# Reshaping a helical minibinder against an ACT domain protein

Our target was an ACT domain-containing protein from the TACK group: MINLLGVVARLTMDGKRYALITALGRDRPGLIAGLTTAVAEVGGNIEDLDEVVMRGVFVMNMLVSLEGSTSLDELRSHVVKRGEELGLKVEVYDPQEQGWMQ

We began with this 91-residue minibinder: MRRRRRRRRGRRAREDDDEEWLEDLIALFKRLFKRFKRAVKEFRRFARAGDREKARRERRRLMRLFAFMISVFKEIAEIAEELLERRERRS

Co-folded model of the target and the binder:
Amino acid sequence: MINLLGVVARLTMDGKRYALITALGRDRPGLIAGLTTAVAEVGGNIEDLDEVVMRGVFVMNMLVSLEGSTSLDELRSHVVKRGEELGLKVEVYDPQEQGWMQ
Amino acid sequence: MRRRRRRRRGRRAREDDDEEWLEDLIALFKRLFKRFKRAVKEFRRFARAGDREKARRERRRLMRLFAFMISVFKEIAEIAEELLERRERRS
Repeated sequence: MINLLGVVARLTMDGKRYALITALGRDRPGLIAGLTTAVAEVGGNIEDLDEVVMRGVFVMNMLVSLEGSTSLDELRSHVVKRGEELGLKVEVYDPQEQGWMQ
Repeated sequence: MRRRRRRRRGRRAREDDDEEWLEDLIALFKRLFKRFKRAVKEFRRFARAGDREKARRERRRLMRLFAFMISVFKEIAEIAEELLERRERRS
């Protein structure tokens, strides 16, 4: 049986670069829209998105694919900055570089 | 937002807000763990049935739930440590 991280590694086999984005903070209107807009502004495409809101806590993750020229570092810098403006703690993971993929 | 709450009682109100935040994070973690356990059961069910498409879908869901739990756990640990340090300084 392949470990759970093996599925994420296979997503990069189609020539696209992928990123996992997580966000956490106090819930308020516009958080999903704000983060998804930031992703689109740097040329990211949202392949999957899930969120949970409970007791006023917002937590979200997204799988994002990048077309060609945008680097993971550019995506990270832009989305993290937008997250700070929204009151969110944002992390961006490269599925190939994170330990839980290995 | 937390800044608006501070304008009334500053330091003490912020500490009460941080404790409430921690409790909310723990409740969220418990909910995520329940979802994770359900997804493990669903994965096993589809794998036993030979339904590879649904088994792969549940495996992806497990990975996302795990990422949520790690993010929430890191925040729990940070807030809990800070609250303990504040109590030690005042004791």

The site lay mainly across the target's strands, where a hydrophobic patch of L24, V52, M54, V57 and V59 was bordered by acidic D48, D50 and E91 and basic R26, R55 and K89. The binder met it with two helices. Every structure and binding effect here was computed, and none was measured.

Each design was built on the current lead, meaning the best sequence so far, and compared with it. Replacements always refer to the binder.

## M63L and F68Y

Under M63L and F68Y, predicted binding was worse. On the second helix, M63 had touched the target's L4, while F68 lay against D50, V59, M60 and N61. With a branched leucine and an added ring hydroxyl, the binder could not be placed reliably, so we had no new contacts to tell us which change mattered.

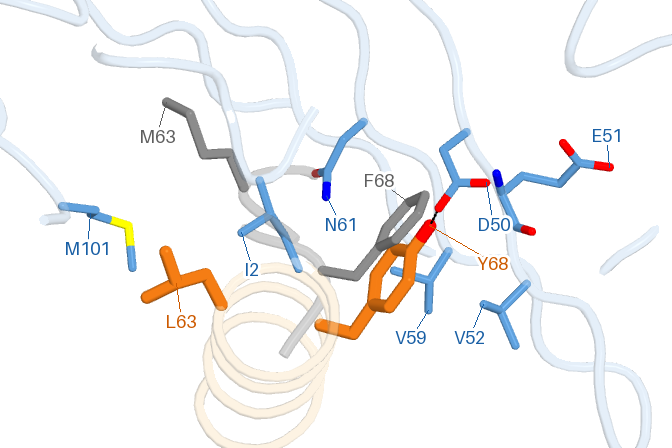
F68Y and M63L near target D50, V59, N61 and M101, with old side chains gray, new ones orange and target residues blue. The close-ups each come from a single predicted structure, whose polar contacts are dashed; the text follows the consensus of the predictions, so the two can differ.

## R64I

Once R64I was introduced, the modelled interaction weakened. This second-helix arginine had formed a salt bridge with the target's D48 and a backbone hydrogen bond to N61. No dependable pose emerged afterward. Isoleucine cannot pair with an acid, so losing the long, positive side chain was the likely cause.

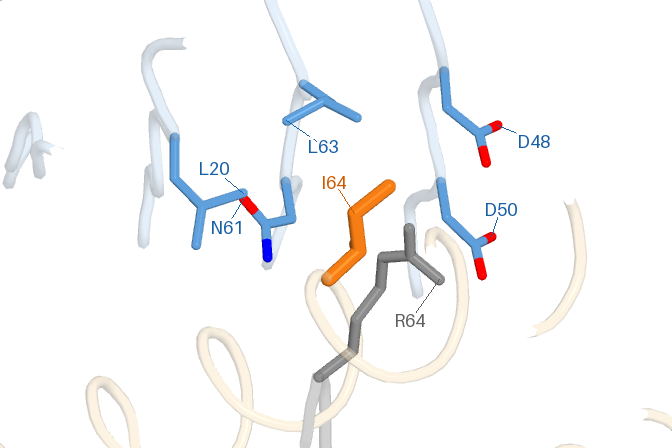
R64I near target D48, D50 and N61.

## A27I and M63F

Predicted affinity after A27I and M63F was about the same. On the first helix, isoleucine turned a faint contact with the target's R55 into a firmer one, while position 63 traded the target's L4 for L20 and W100. The added bulk found partners but brought no net gain, and we kept the starting sequence.

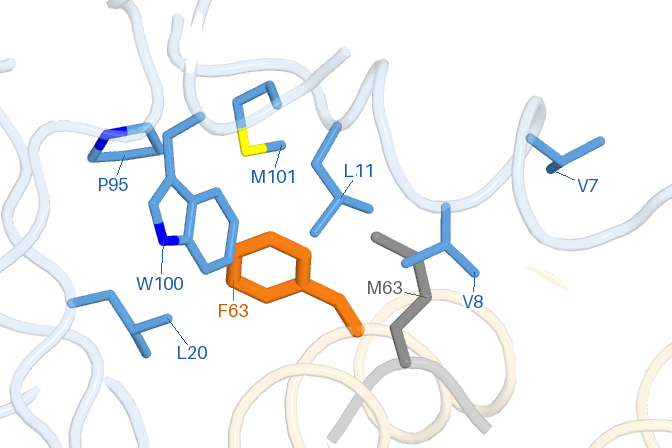
M63F near target L20, W100 and M101.

## M1W and W21Q

With M1W and W21Q, the binder was expected to bind worse. Its M1 had no stable partner, but W21, on the first helix, had rested against the target's L24, G25, R26 and V57. Losing that broad ring was the more plausible cause, although the new pose was uncertain and neither replacement was tried alone.

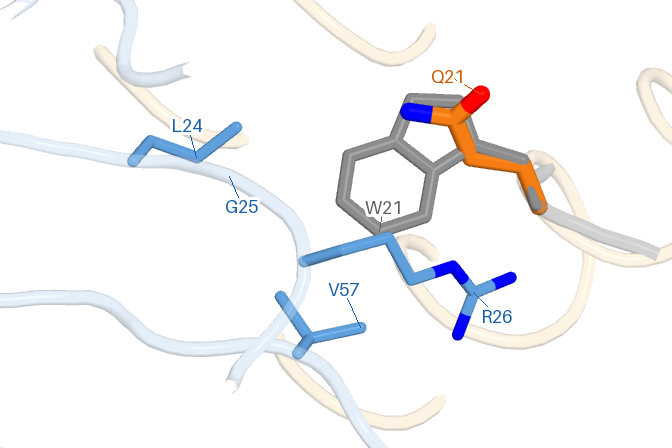
W21Q laid onto the earlier pose, beside target L24, G25, R26 and V57.

## R35F

Under R35F, computed binding was essentially unaffected. The first-helix arginine had only grazed the target's V52, and phenylalanine found no lasting contact. A hydrophobic ring apparently offered little without a surface to cover.

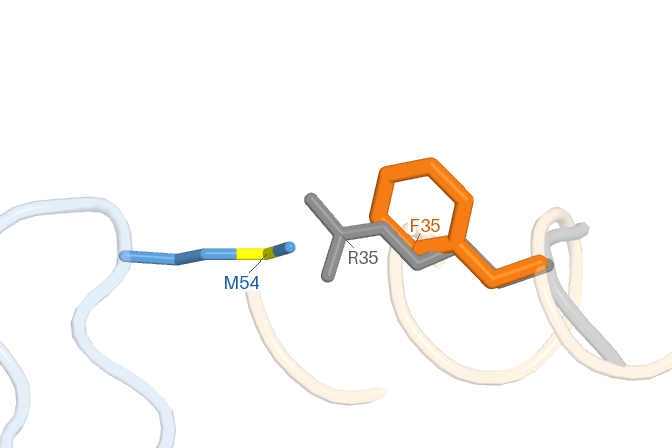
R35F near target M54, with the old binder laid onto the new pose.

## L25F and F68Y

Once L25F and F68Y were introduced, the predicted interaction weakened, and no trustworthy pose remained. On the first helix, L25 had met the target's L24, while F68 had covered V59 and its neighbours. Both replacements added bulk, so crowding was possible. Tyrosine at 68 had now appeared in two losing designs, though never by itself.

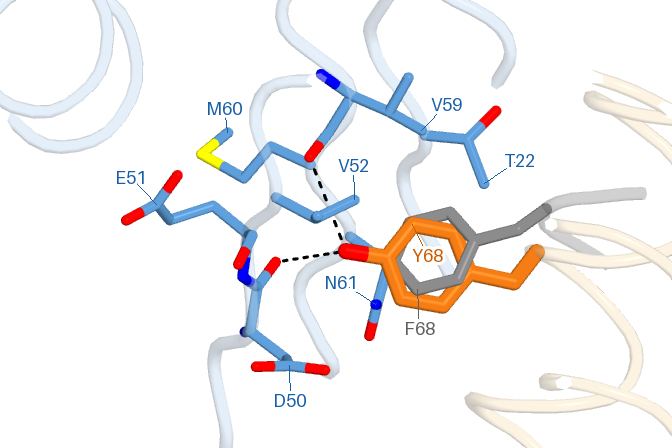
F68Y near target D50, V59, M60 and N61.

## R59F

Modelled affinity after R59F was roughly unchanged. This second-helix position lost its contact with the target's V7, the binder shifted, and its R64 gained a salt bridge to the target's D50. The loss and gain may have cancelled. The starting sequence remained the current lead.

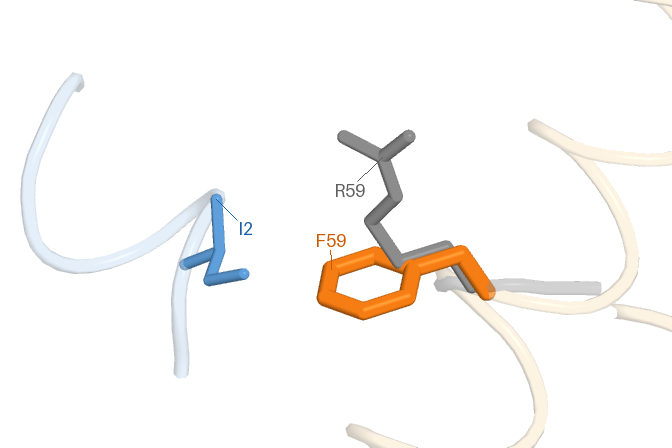
R59F near target I2, with the old binder laid onto the new pose.

## F66K

With F66K, the binder was predicted to bind better. The second-helix phenylalanine had no consistent target contact. Lysine just brushed the target's Q98, and the binder's R64 gained contact with the target's W100. A charged side chain may have suited this peripheral spot better than an unused ring, though the contacts explained little. We carried F66K forward.

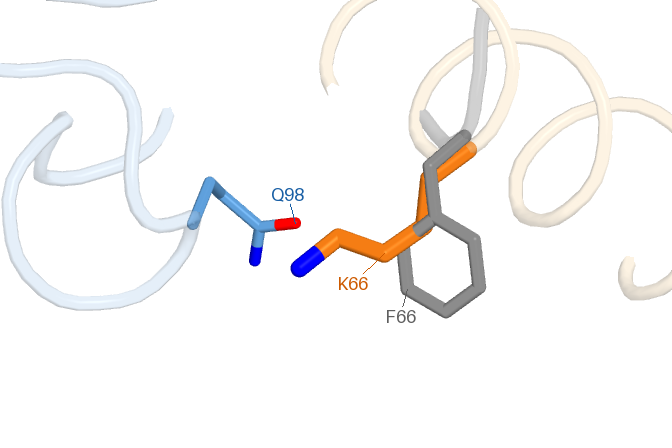
F66K beside target Q98.

## D24V and L28M

Under D24V and L28M, both on the first helix, predicted binding was worse. Valine gave up the aspartate's salt bridge to the target's R55, while methionine kept M54 and V57 and added V52 and V59. The binder shifted, gaining a bridge from its E20 to the target's R26, but its R64 lost W100 and its F68 lost N61. We could not assign the setback to either replacement.

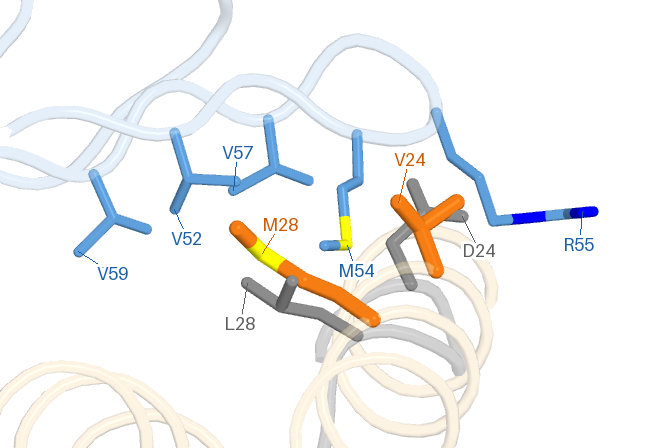
L28M and D24V near target V52, M54, R55, V57 and V59, with the old binder laid onto the new pose.

## D24G and F68G

Computed affinity after D24G and F68G improved. The salt bridge from position 24 to the target's R55 disappeared again, and the broad footprint of F68 shrank to faint contacts with the target's T22 and N61. But the binder resettled, bringing its A27 against M54 and its L28 against V52 and V59 on the target.

Removing side chains may have let the helices sit more comfortably on the strands, although neither glycine was tested alone. Both joined F66K in the current lead.

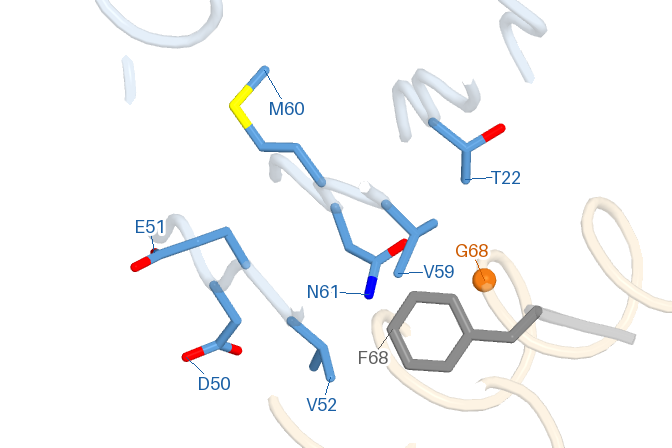
F68G near target T22, D50, V59 and N61.

## E75D

With E75D, the binder was expected to bind far worse. On the second helix, glutamate had leaned on the target's L24 and formed a salt bridge with K89. Aspartate held neither contact, and the pose moved. Because it has the same charge but one less methylene, reach seemed to be what mattered.

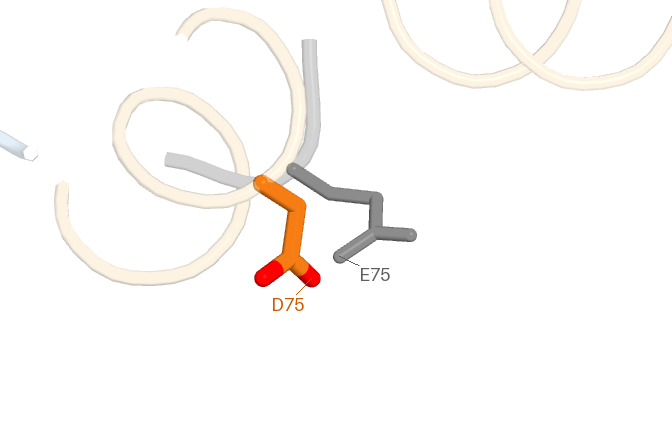
E75D, with the old binder laid onto the new pose and no target residue close enough to draw.

## W21V and E78W

Under W21V and E78W, modelled binding was worse. W21 had covered the target's G25, R26 and V57, whereas valine only skimmed the last two. On the second helix, the new tryptophan surrendered a salt bridge to the target's K89 and found no stable partner. Either loss could have outweighed a new contact between the binder's L25 and the target's V57.

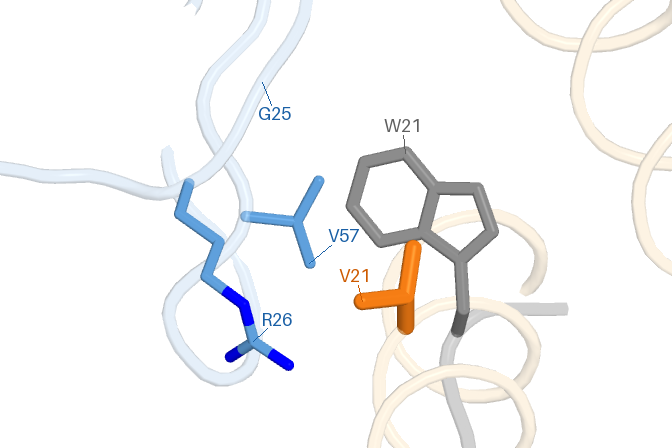
W21V beside target G25, R26 and V57.

## L25Y and S71N

Once L25Y and S71N were introduced, the predicted interaction weakened sharply. Position 25 moved from the target's L24 to V57. On the second helix, asparagine kept serine's hydrogen bond to the target's Y93 and reached E91, but lost the bond to T22. The binder's A67 also left L20 and Y93, and its V72 left L24. Disrupted hydrophobic contact, from either replacement, was a plausible explanation.

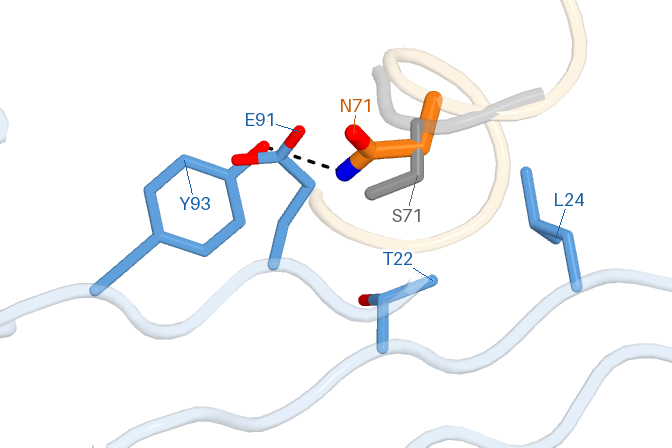
S71N among target T22, L24, E91 and Y93.

## M63Q and K66E

Predicted affinity after M63Q and K66E was greatly reduced, and the binder had no convincing placement. In the current lead, M63 lay against the target's L20 and M101, and K66 against W100. Glutamine made a hydrophobic contact more polar, while glutamate put negative charge beside an aromatic ring, where a cation is generally more welcome. Either could have hurt.

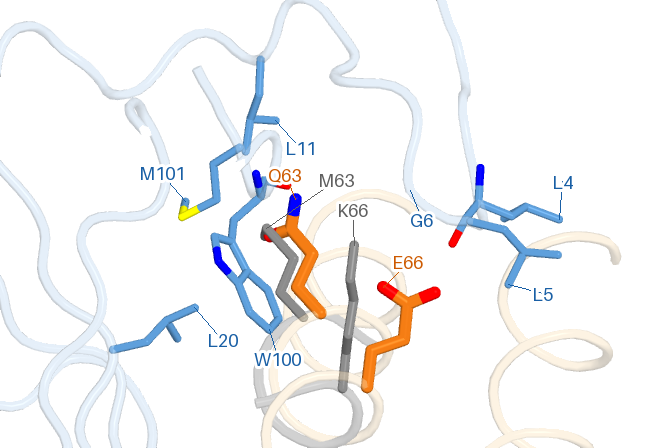
K66E and M63Q laid onto the earlier pose, near target L20, W100 and M101.

## R35K and E75L

With R35K and E75L, the binder was expected to bind worse. Lysine made firmer contact with the target's V52. Leucine still reached the target's L24 and touched K89, but could not form the salt bridge. Since position 35 had tolerated an earlier change, the missing charge at 75 was the likelier cause.

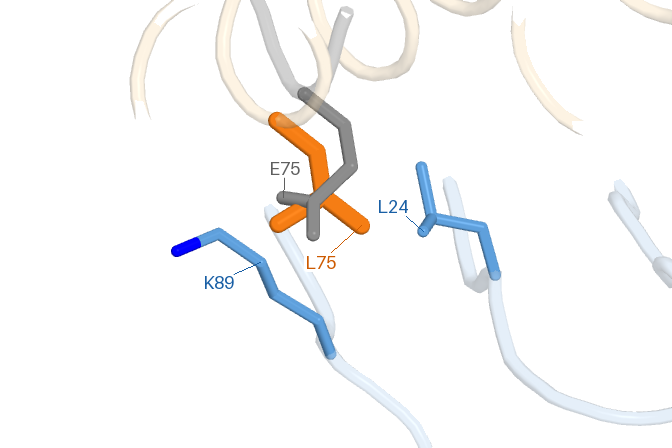
E75L beside target L24 and K89.

## L32Y

Under L32Y, computed binding was worse. Locally, this first-helix tyrosine looked attractive: it kept the target's V59, added V52 and hydrogen-bonded to N61. Yet despite other gains, the binder's R31, R60 and R64 lost contact with the target's V52, L63 and N61, respectively. The larger ring may have won its place at their expense.

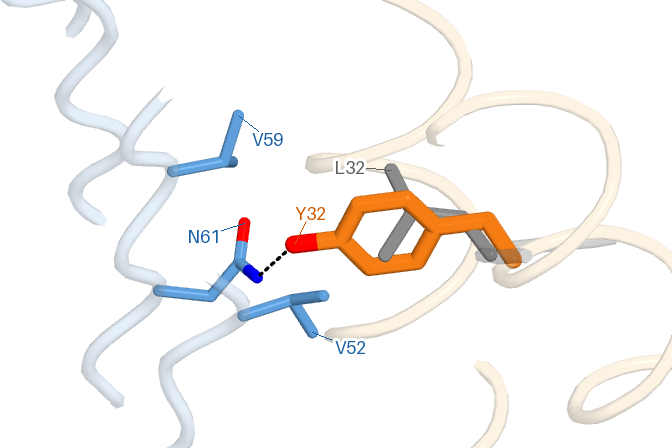
L32Y beside target V52, V59 and N61.

## W21E and R64H

Once W21E and R64H were introduced, the modelled interaction weakened greatly, leaving no reliable pose. Glutamate removed the ring that had covered the target's G25, R26 and V57. Histidine, shorter than arginine and mostly neutral, was poorly suited to maintain the salt bridges to the target's D48 and D50. Both losses probably contributed, in keeping with earlier designs at these positions.

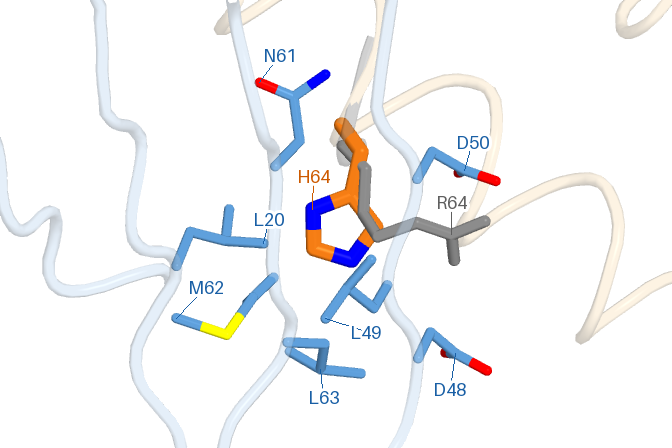
R64H laid onto the earlier pose, near target D48, D50, N61 and L63.

## S71I

Predicted affinity after S71I improved. Serine had hydrogen-bonded to the target's T22 and Y93. Isoleucine gave up those bonds and nestled against T22, A23, L24, K89 and E91. Although a few contacts lapsed elsewhere, the binder's M63 reached the target's W100, its A67 met T22, and its G68 backbone bonded to N61.

Even polar residues offer nonpolar carbon surfaces, and covering these along with the target's L24 apparently outweighed the lost bonds. We kept S71I.

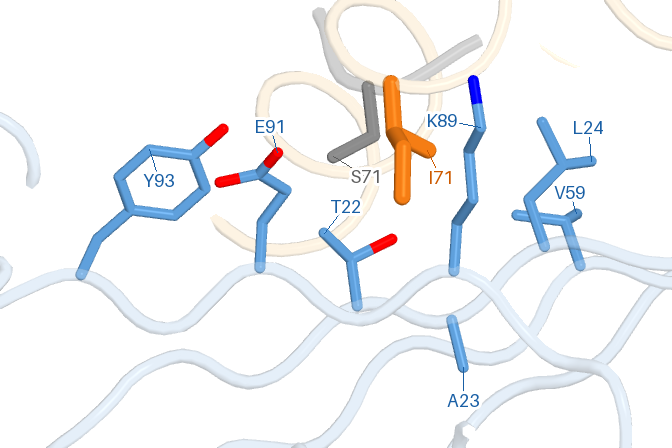
S71I among target T22, A23, L24, K89, E91 and Y93.

## D24G, F66K, F68G and S71I together

The best design overall carried these four replacements and was predicted to bind far better than the start, with a confidently modelled interface.

Its sequence was: MRRRRRRRRGRRAREDDDEEWLEGLIALFKRLFKRFKRAVKEFRRFARAGDREKARRERRRLMRLKAGMIIVFKEIAEIAEELLERRERRS

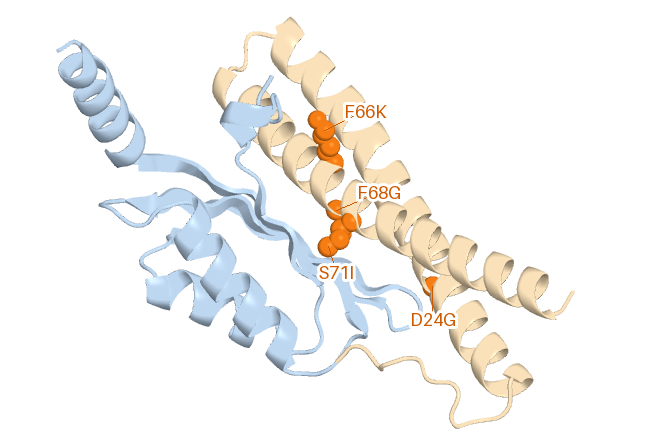
The whole final complex, with the target pale blue, the binder pale orange and side chains that differ from the start as orange spheres.

So what did this target want? On the binder's first helix, the predictions favored a broad aromatic at 21, over the target's G25, R26 and V57, and leucines at 25, 28 and 32 along the hydrophobic patch. On the second, they favored a long, positive side chain at 64 for the target's D48 and D50, glutamates at 75 and probably 78 for K89, and a branched hydrophobic residue at 71 beside T22 and L24. A nonpolar residue at 63 and lysine at 66 suited the surface around the target's W100. Glycines at 24 and 68 were favored as a pair.

The predictions argued against shortening the binder's E75, removing the charge of R64 or putting tyrosine at 32. Less directly, through paired replacements, they also discouraged shrinking W21, neutralizing E75, adding aromatic bulk at 25 or 68, and combining a polar 63 with an acidic 66. Throughout, they seemed to favor how well both helices sat on the strands over any single added contact.